# Editing a minibinder against a heme-binding protein

The target is a heme-binding protein from Pseudomonadota, or possibly one domain of it.

Target sequence: MQTEPPTSLEQQLIALIEAHNLSSISVGLIHSSDPDLGIFPSVYAQADGLCGSSGAVGQSLASAVQGALTSLSIQRAKGVDVDLPAVEGLAA

Starting binder: SSRLSRYILRQLQISAEALKQSGVDQVIFLQGFKGASKEEIKRVVKENIELVEKEYGVKVKLTTDKDGRIIVLIRPAQ

Folding the sequences together gives this model.
């Protein structure tokens, strides 16, 4: 059974930042140019110069948060991107 | 270039692994790679789709948002 506390989205995001020691978390909605995908939630979670991101097509924002944190966790376990080119310009 | 190819392949692999671990679709936003056009980025992604799909048992889709920002979506295979 899911708990539904009376917390704002901002409070939930602050809790995620603190729990995962993030430098930032961003949530949003993506309007895809592909009509079959429509509008879906996206999340970026950043820490240690790394960025985990997720887009939960047909799923909830909470799912997108989980996906982004999982991606970030995998990257943290592997360390800094050792294969990242010396070229910069990667936008979030 | 080989630098772009390794970077994109690595990002696809990490995201495929994240999907496998979380059960949640993954999205990668690819833009602003110095020295590469959007067309070159799309081409490199397409060159690696089949490899990643087979290696991880996932489905990879290349698309854009309404402003032409490159989006790579990784979802469970059917």
């Amino acid at each position: 059974m899911q708990t539904e506390p009376p917390t704002s989205l901002e409070q939930q995001l602050i809790a995620l930042i603190e729990a995962h020691n993030l430098s930032s978390i961003s949530v949003g909605l993506i309007h895809s140019s592909d009509p079959d995908l429509g509008i879906f939630p996206s999340v970026y979670a950043q820490a240690d110069g790394l960025c985990g991101s997720s887009g939960a097509v047909g799923q909830s924002l909470a799912s997108a948060v989980q996906g982004a944190l999982t991606s970030l966790s995998i990257q943290r376990a592997k360390g800094v991107d050792v294969d990242l080119p010396a070229v910069e310009g990667l936008a979030a | 270039s080989s630098r772009l190819s390794r970077y994109i392949l690595r990002q696809l692999q990490i995201s495929a692994e994240a999907l496998k671990q979380s059960g949640v679709d993954q999205v990668i936003f690819l833009q602003g790679f110095k020295g590469a056009s959007k067309e070159e980025i799309k081409r490199v992604v397409k060159e690696n789709i089949e490899l990643v799909e087979k290696e991880y048992g996932v489905k990879v889709k290349l698309t854009t948002d309404k402003d032409g920002r490159i989006i790579v979506l990784i979802r469970p295979a059917q």

All structures and binding outcomes here are computed predictions, not measurements.

## Step 1: S22→N, I28→V, G32→L, F33→L

With S22→N, I28→V, G32→L and F33→L in place, the binder is predicted to underperform the baseline, which is the starting design. Originally, binder S22 rests against target T70 and F33 against target P85, V87 and L90, while I28 and G32 only graze the target. The variant has no reliable pose, so the cause is unclear, and the edits are dropped.

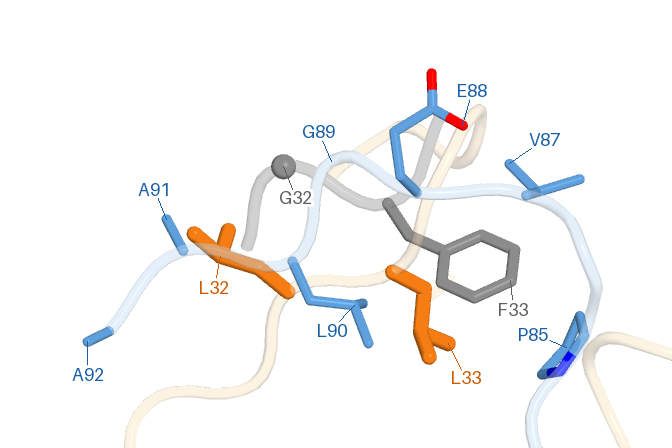
Binder F33→L and G32→L overlaid on the earlier pose near target P85, V87, G89 and L90, with old side chains gray, new ones orange and target residues blue. Dashes in these pictures mark polar contacts in a single prediction; only those that persist from model to model count as bonds in the text.

## Step 2: G32→A

The G32→A variant is expected to bind more weakly and is set aside. Binder G32 sits in a loop that brushes target G89, and adding just a methyl group leaves the pose uncertain. The loop may need glycine's small size or backbone freedom.

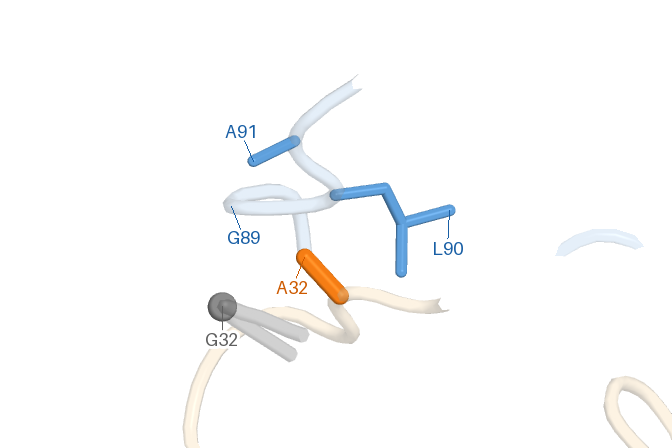
Binder G32→A overlaid on the earlier pose, beside target G89, L90 and A91.

## Step 3: F29→S

For F29→S, the modelled interface binds better, and this becomes the baseline. The binder's loop phenylalanine lies against target I30 and S42, whereas serine only skims target Y44. Since giving up contact helps, the ring may have been crowding this part of the target's strands.

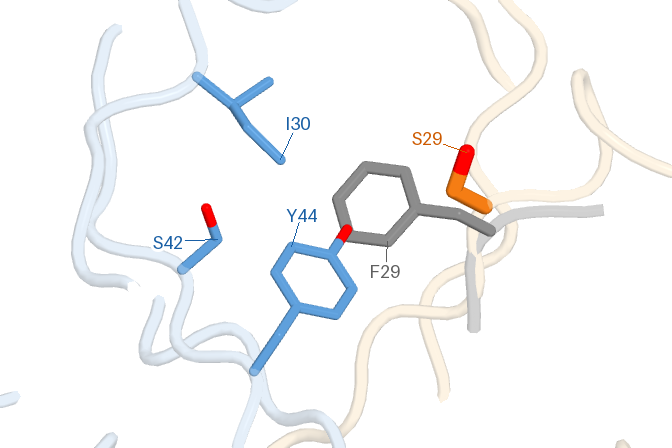
Binder F29→S with target I30, S42 and Y44.

## Step 4: G23→I, I28→A, T64→V, L73→F

With G23→I, I28→A, T64→V and L73→F, predicted binding deteriorates sharply. In the baseline, binder G23 and I28 make only glancing contact, T64 hydrogen-bonds to target S33 through backbone and side chain, and L73 nestles against target L37 and V57. Valine lacks threonine's hydroxyl and phenylalanine needs more room than leucine, but without a trustworthy pose neither can be blamed. The baseline stands.

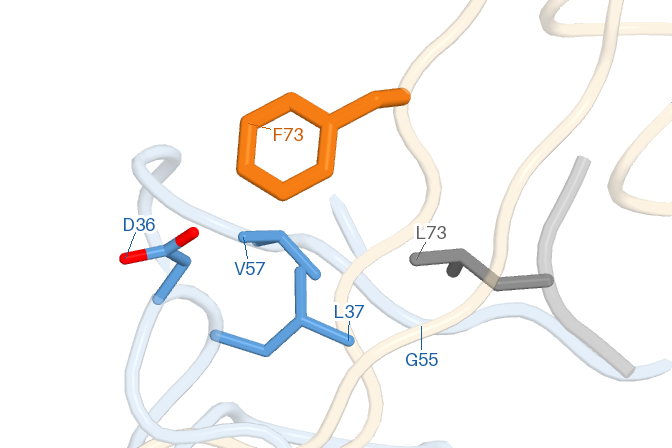
Binder L73→F overlaid on the earlier pose, near target D36, L37, G55 and V57.

## Step 5: A18→F, T64→I

Carrying A18→F and T64→I, the binder is predicted to fall far short of the baseline, which stays. Binder A18, on the first helix, fits against target T70 and S71, where a ring may not have room. Isoleucine at binder position 64 again removes the hydroxyl that bonds to target S33. Both explanations are tentative, since no dependable pose emerges.

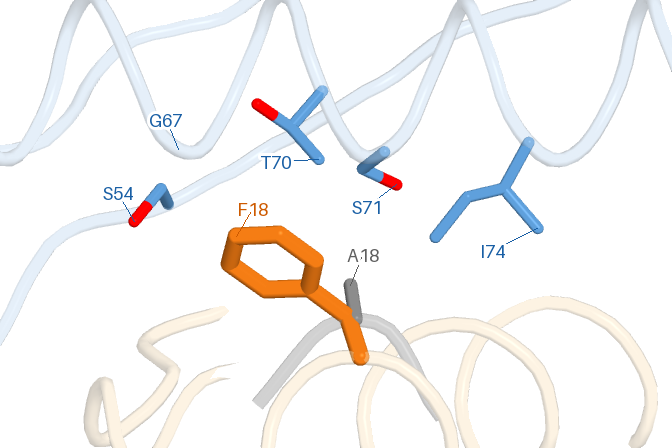
Binder A18→F with target G67, T70, S71 and I74.

## Step 6: R75→N

The R75→N variant should bind more weakly, by the prediction, and is discarded. Binder R75, on the second strand, just reaches target L37, while the shorter asparagine makes no lasting contact. Reach may matter here, though so faint a contact is thin evidence.

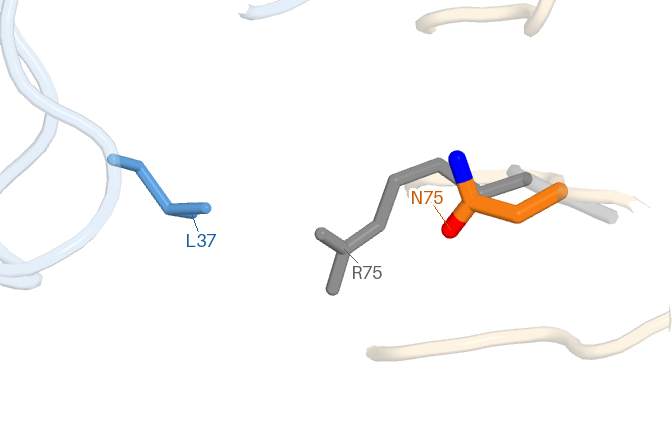
Binder R75→N beside target L37.

## Step 7: R10→Y, A18→N

For R10→Y with A18→N, the computed interface binds worse, so neither is kept. Binder Y10 leans on target V82, which arginine only grazed. N18 hydrogen-bonds to the backbone of target G67 and meets T70 and I74. However, binder D25 and V27 lose their backbone hydrogen bonds to target S54 and S53, suggesting that the new helix contacts come at the neighboring loop's expense.

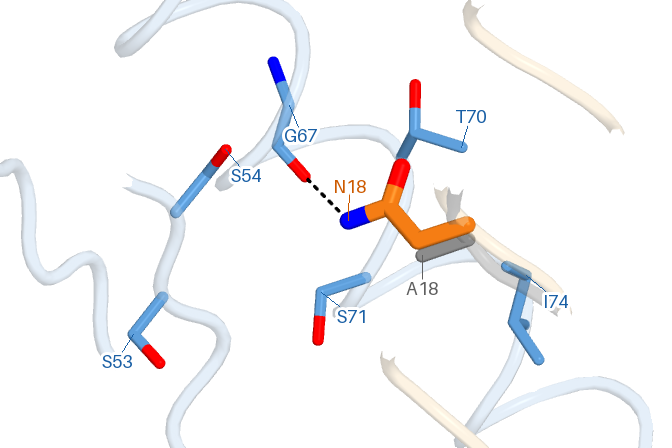
Binder A18→N with target S53, S54, G67, T70, S71 and I74.

## Step 8: E17→L, D25→E, Q26→E, K61→L

After E17→L, D25→E, Q26→E and K61→L, predicted binding declines, leaving the baseline unchanged. The leucines remove the salt bridges from binder E17 to target K78 and from binder K61 to target D34. Binder E25 also loses the backbone hydrogen bonds to target S54 and G55, although E26 still contacts S54. Any of these polar losses could contribute.

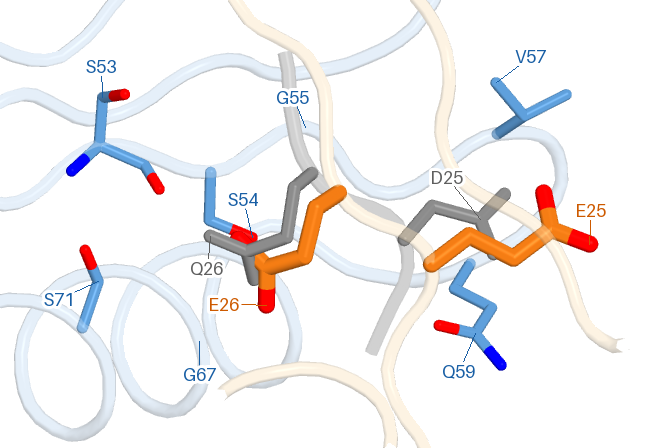
Binder Q26→E and D25→E near target S53, S54, G55 and G67.

## Step 9: Q13→R, V27→I

With Q13→R and V27→I, the binder is predicted to outperform the baseline by a wide margin, and both edits carry forward. Binder position 13 has no stable target contact before or after. I27 keeps valine's backbone hydrogen bond to target S53 and its packing against S54 and G55. Nearby, binder V24 gains target A56, while D25 loses its bond to S54. Isoleucine's extra carbon may seat the loop better, but the edits are not tested separately.

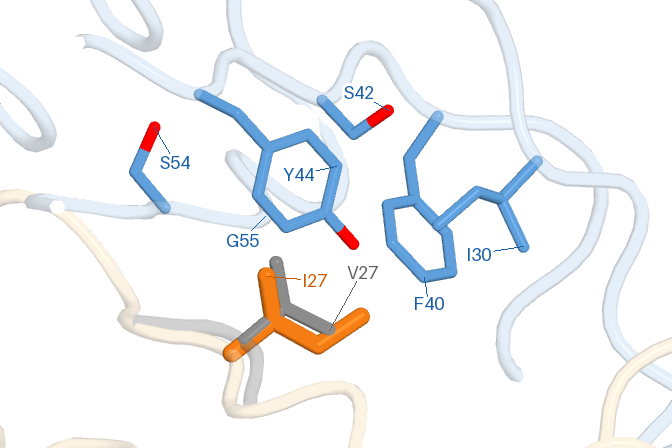
Binder V27→I among target I30, F40, S42, Y44, S54 and G55.

## Step 10: V45→A

All told, the V45→A variant is expected to bind more weakly and is not retained. Position 45, on the binder's second helix, has no regular target contact in either form. Binder Q21 and I27 actually gain packing, against target T70 and S53, so the contacts do not explain the decline. Valine may support the binder's own fold.

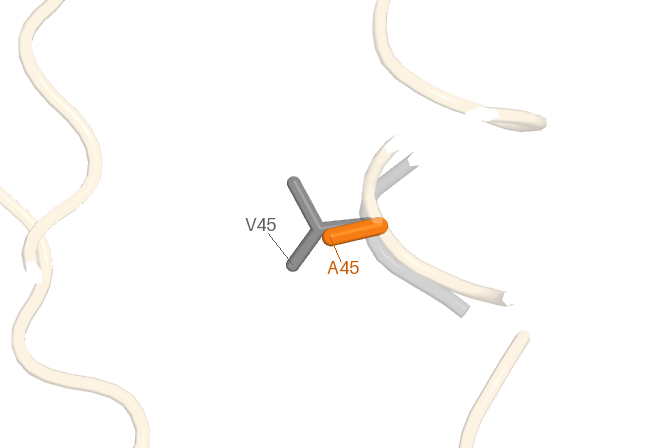
Binder V45→A, with no target residue close enough to draw.

## Step 11: S5→A, R6→E, Q26→M, G57→N

For S5→A, R6→E, Q26→M and G57→N, the modelled interface binds better, and all four join the baseline. Binder positions 5 and 57 stay clear of the target, and position 6 swaps a light touch on target D83 for one on P85. Binder M26 keeps contact with target S54 and replaces glutamine's hydrogen bond to the G67 backbone with packing. A flexible, nonpolar chain plausibly suits these small residues, though its share of the gain is unknown.

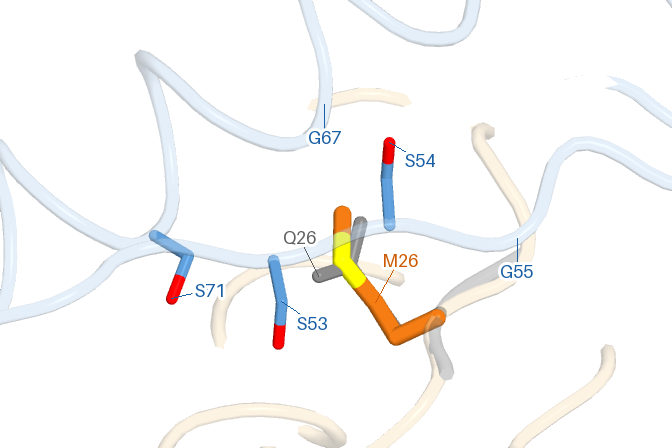
Binder Q26→M with target S53, S54, G55, G67 and S71.

## Step 12: Y7→F, D65→S

With Y7→F and D65→S, computed binding drops steeply, and the baseline holds. Binder position 7 has no consistent contact either way. D65 skirts target residues I30 to S33, and S65 adds a backbone hydrogen bond to S33. Yet binder V24, K61 and R75 lose their packing on target A56, L37 and V57, respectively, while I27 meets target F40. The local gain may come with a poorer overall fit.

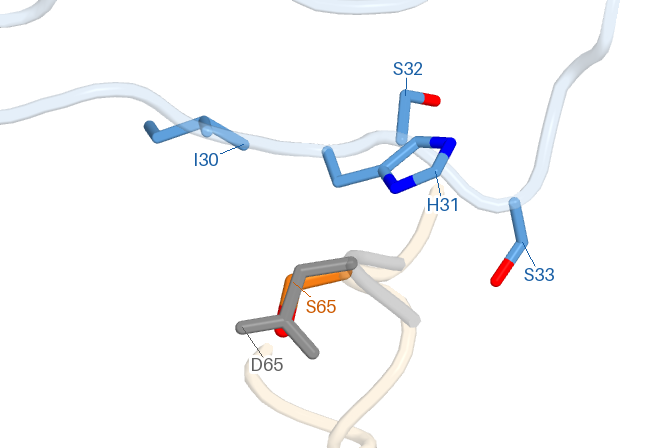
Binder D65→S beside target I30, H31, S32 and S33.

## Step 13: K46→R

With K46→R in place, the binder is predicted to do far worse than the baseline, so lysine stays. The edit preserves charge on the binder's second helix, and neither residue engages the target. Even so, binder K61 and R75 lose their packing on target L37 and V57, and I27 again meets target F40. The contacts do not reveal how this edit causes such changes.

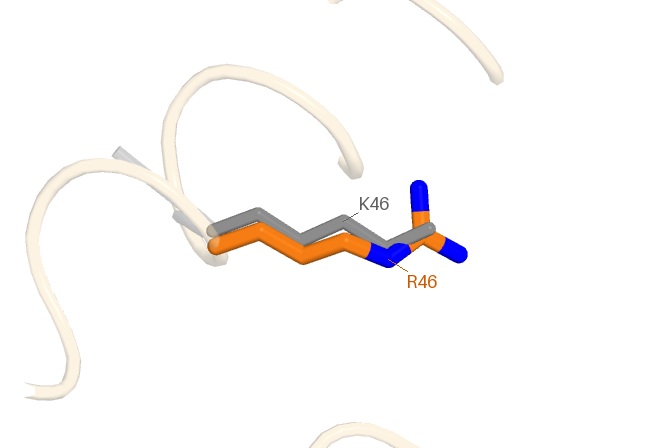
Binder K46→R, with no target residue near enough to show.

## Step 14: E17→S, D25→Y, D65→S, K66→H

The variant with E17→S, D25→Y, D65→S and K66→H is expected to bind much more weakly and is dropped. Binder S17 loses the salt bridge to target K78, Y25 trades a backbone bond with target G55 for one to S54, and S65 stays in loose contact. Binder H66 adds hydrogen bonds to target H31 and S32. These apparently cannot compensate, as the pose shifts and binder K61 and R75 again lose their packing.

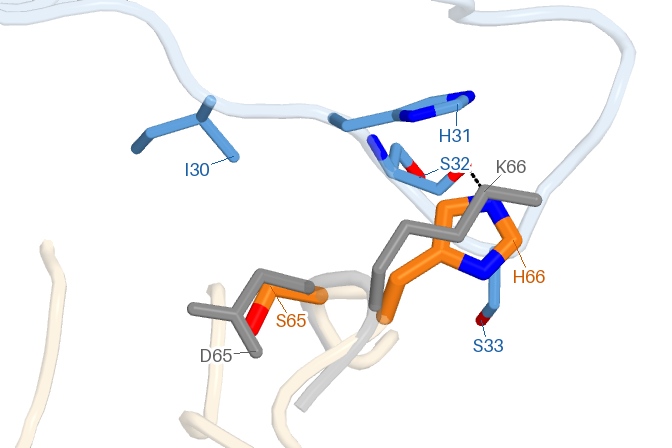
Binder K66→H and D65→S with target I30, H31, S32 and S33.

## Step 15: E17→K, N48→F

For E17→K with N48→F, the predicted interface binds worse, and neither edit is kept. Binder K17 still lies against target I74, but its positive charge cannot pair with target K78. Binder position 48 remains off the interface. The missing salt bridge is a plausible cause, though an effect of F48 cannot be excluded.

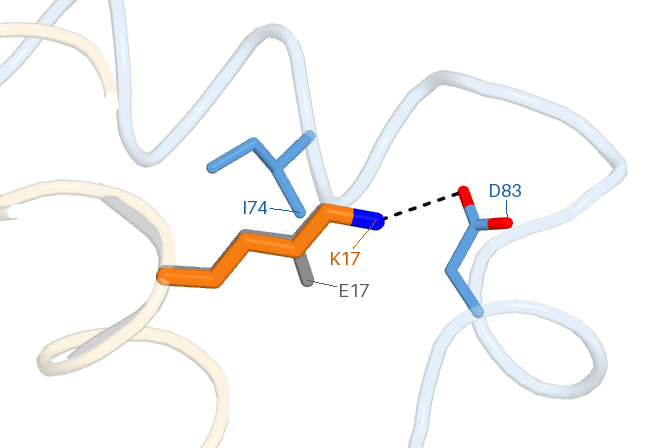
Binder E17→K near target I74 and D83, with the old binder overlaid on the new pose.

## Step 16: I71→Y

With I71→Y, modelled binding deteriorates greatly, so isoleucine stays. On the binder's second strand, I71 only brushes target I30, whereas tyrosine presses against it. Binder I27 and T63 pick up contacts, but V24, K61 and K66 lose their packing on target A56, L37 and S32. As with F29, a ring beside target I30 seems to cost more than it adds.

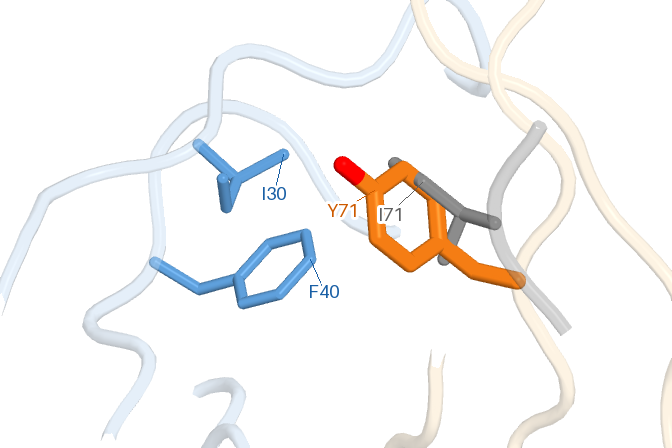
Binder I71→Y with target I30 and F40.

## Step 17: S1→D, I27→Q, S29→M, D65→N

Given S1→D, I27→Q, S29→M and D65→N, the binder is predicted to trail the baseline badly, and the set is discarded. Binder D1 makes no stable contact and N65 remains peripheral. Q27 adds a hydrogen bond to target S42, and M29 puts bulk back against target I30. Meanwhile, binder D25 switches its backbone bond from target G55 to S54, and V24 and K61 lose their packing on target A56 and L37. Crowding is possible, but no edit is isolated.

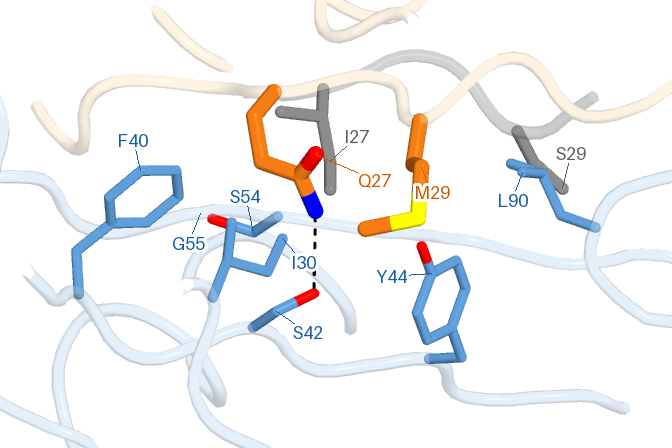
Binder I27→Q and S29→M near target I30, S42, Y44, S54 and G55.

## Step 18: R13→Q, M26→Q, I27→V, S29→F

All told, the R13→Q, M26→Q, I27→V and S29→F variant is expected to bind far more weakly, so the baseline stands. Each edit restores a starting residue. Binder Q13 stays off the target, Q26 only grazes target S54 and G67, and both V27 and F29 contact target I30. Binder V24, K66 and R75 also lose packing. This supports the earlier gains as a group without ranking them.

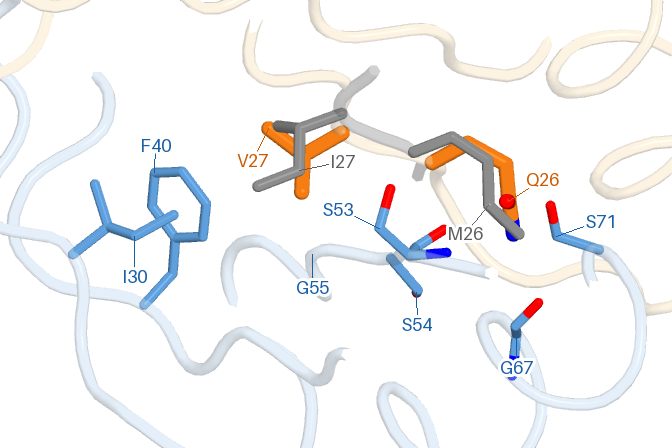
Binder I27→V and M26→Q with target I30, S53, S54, G55 and G67.

## Step 19: D65→S

For D65→S alone, the computed interface binds much worse, and aspartate stays. Binder S65 forms a backbone hydrogen bond to target S33, but the distant loop loosens: binder V24 leaves target A56, D25 loses its bond with G55, and I27 trades S54 for F40. This edit is therefore enough to produce a large decline, and may account for much of steps 12 and 14.

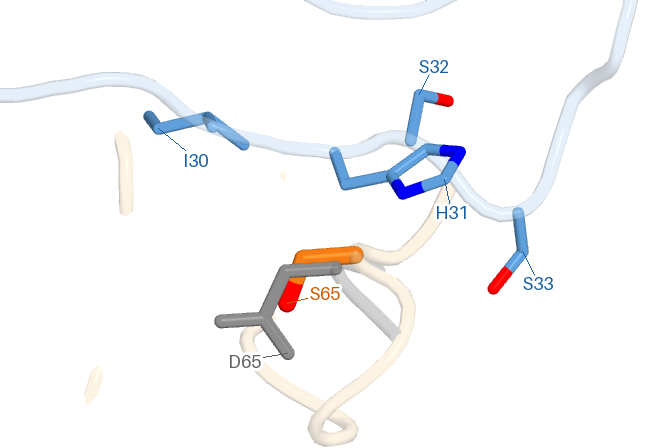
Binder D65→S next to target I30, H31, S32 and S33.

## The final design

The best design comes from step 11 and carries S5→A, R6→E, Q13→R, Q26→M, V27→I, F29→S and G57→N. It has a confidently modelled interface and is predicted to bind far better than the start.

Final binder: SSRLAEYILRQLRISAEALKQSGVDMIISLQGFKGASKEEIKRVVKENIELVEKEYNVKVKLTTDKDGRIIVLIRPAQ

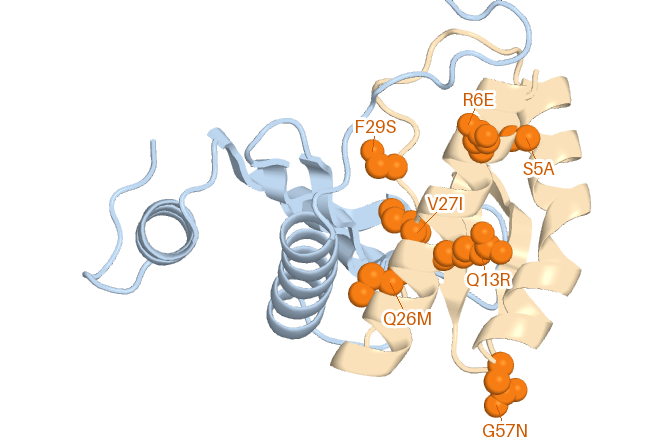
The final complex, with the target pale blue, the binder pale orange and side chains that differ from the start as orange spheres.

## What this target wants

Along the target's helix, the predictions favor binder I14 against Q75, a small A18 against T70 and S71, and Q21 and S22 against T70. An acidic residue at binder position 17 pairs with target K78, and every variant that replaces it fares worse, though always alongside other edits.

In the following binder loop, they favor nonpolar V24, M26 and I27 over the small target residues S54, G55, A56 and G67. Backbone hydrogen bonds from binder D25 and I27 to target G55 and S53 anchor this stretch. Binder position 29 does best with a small serine, and position 32 with glycine.

At the target's H31 to L37 segment, the favored arrangement has a basic binder K61 paired with D34, a hydroxyl-bearing T64 bonded to S33, and the K66 backbone bonded to H31. Binder L73 and the long R75 cover target V57, with L73 also meeting L37. Aspartate is preferred at binder position 65 despite its slight contact.

The predictions argue against bulky residues at binder positions 29 and 71 beside target I30, against giving up either salt bridge, and against adding a local hydrogen bond at the cost of packing elsewhere. They also favor keeping binder V45 and K46, which appear to matter without directly engaging the target.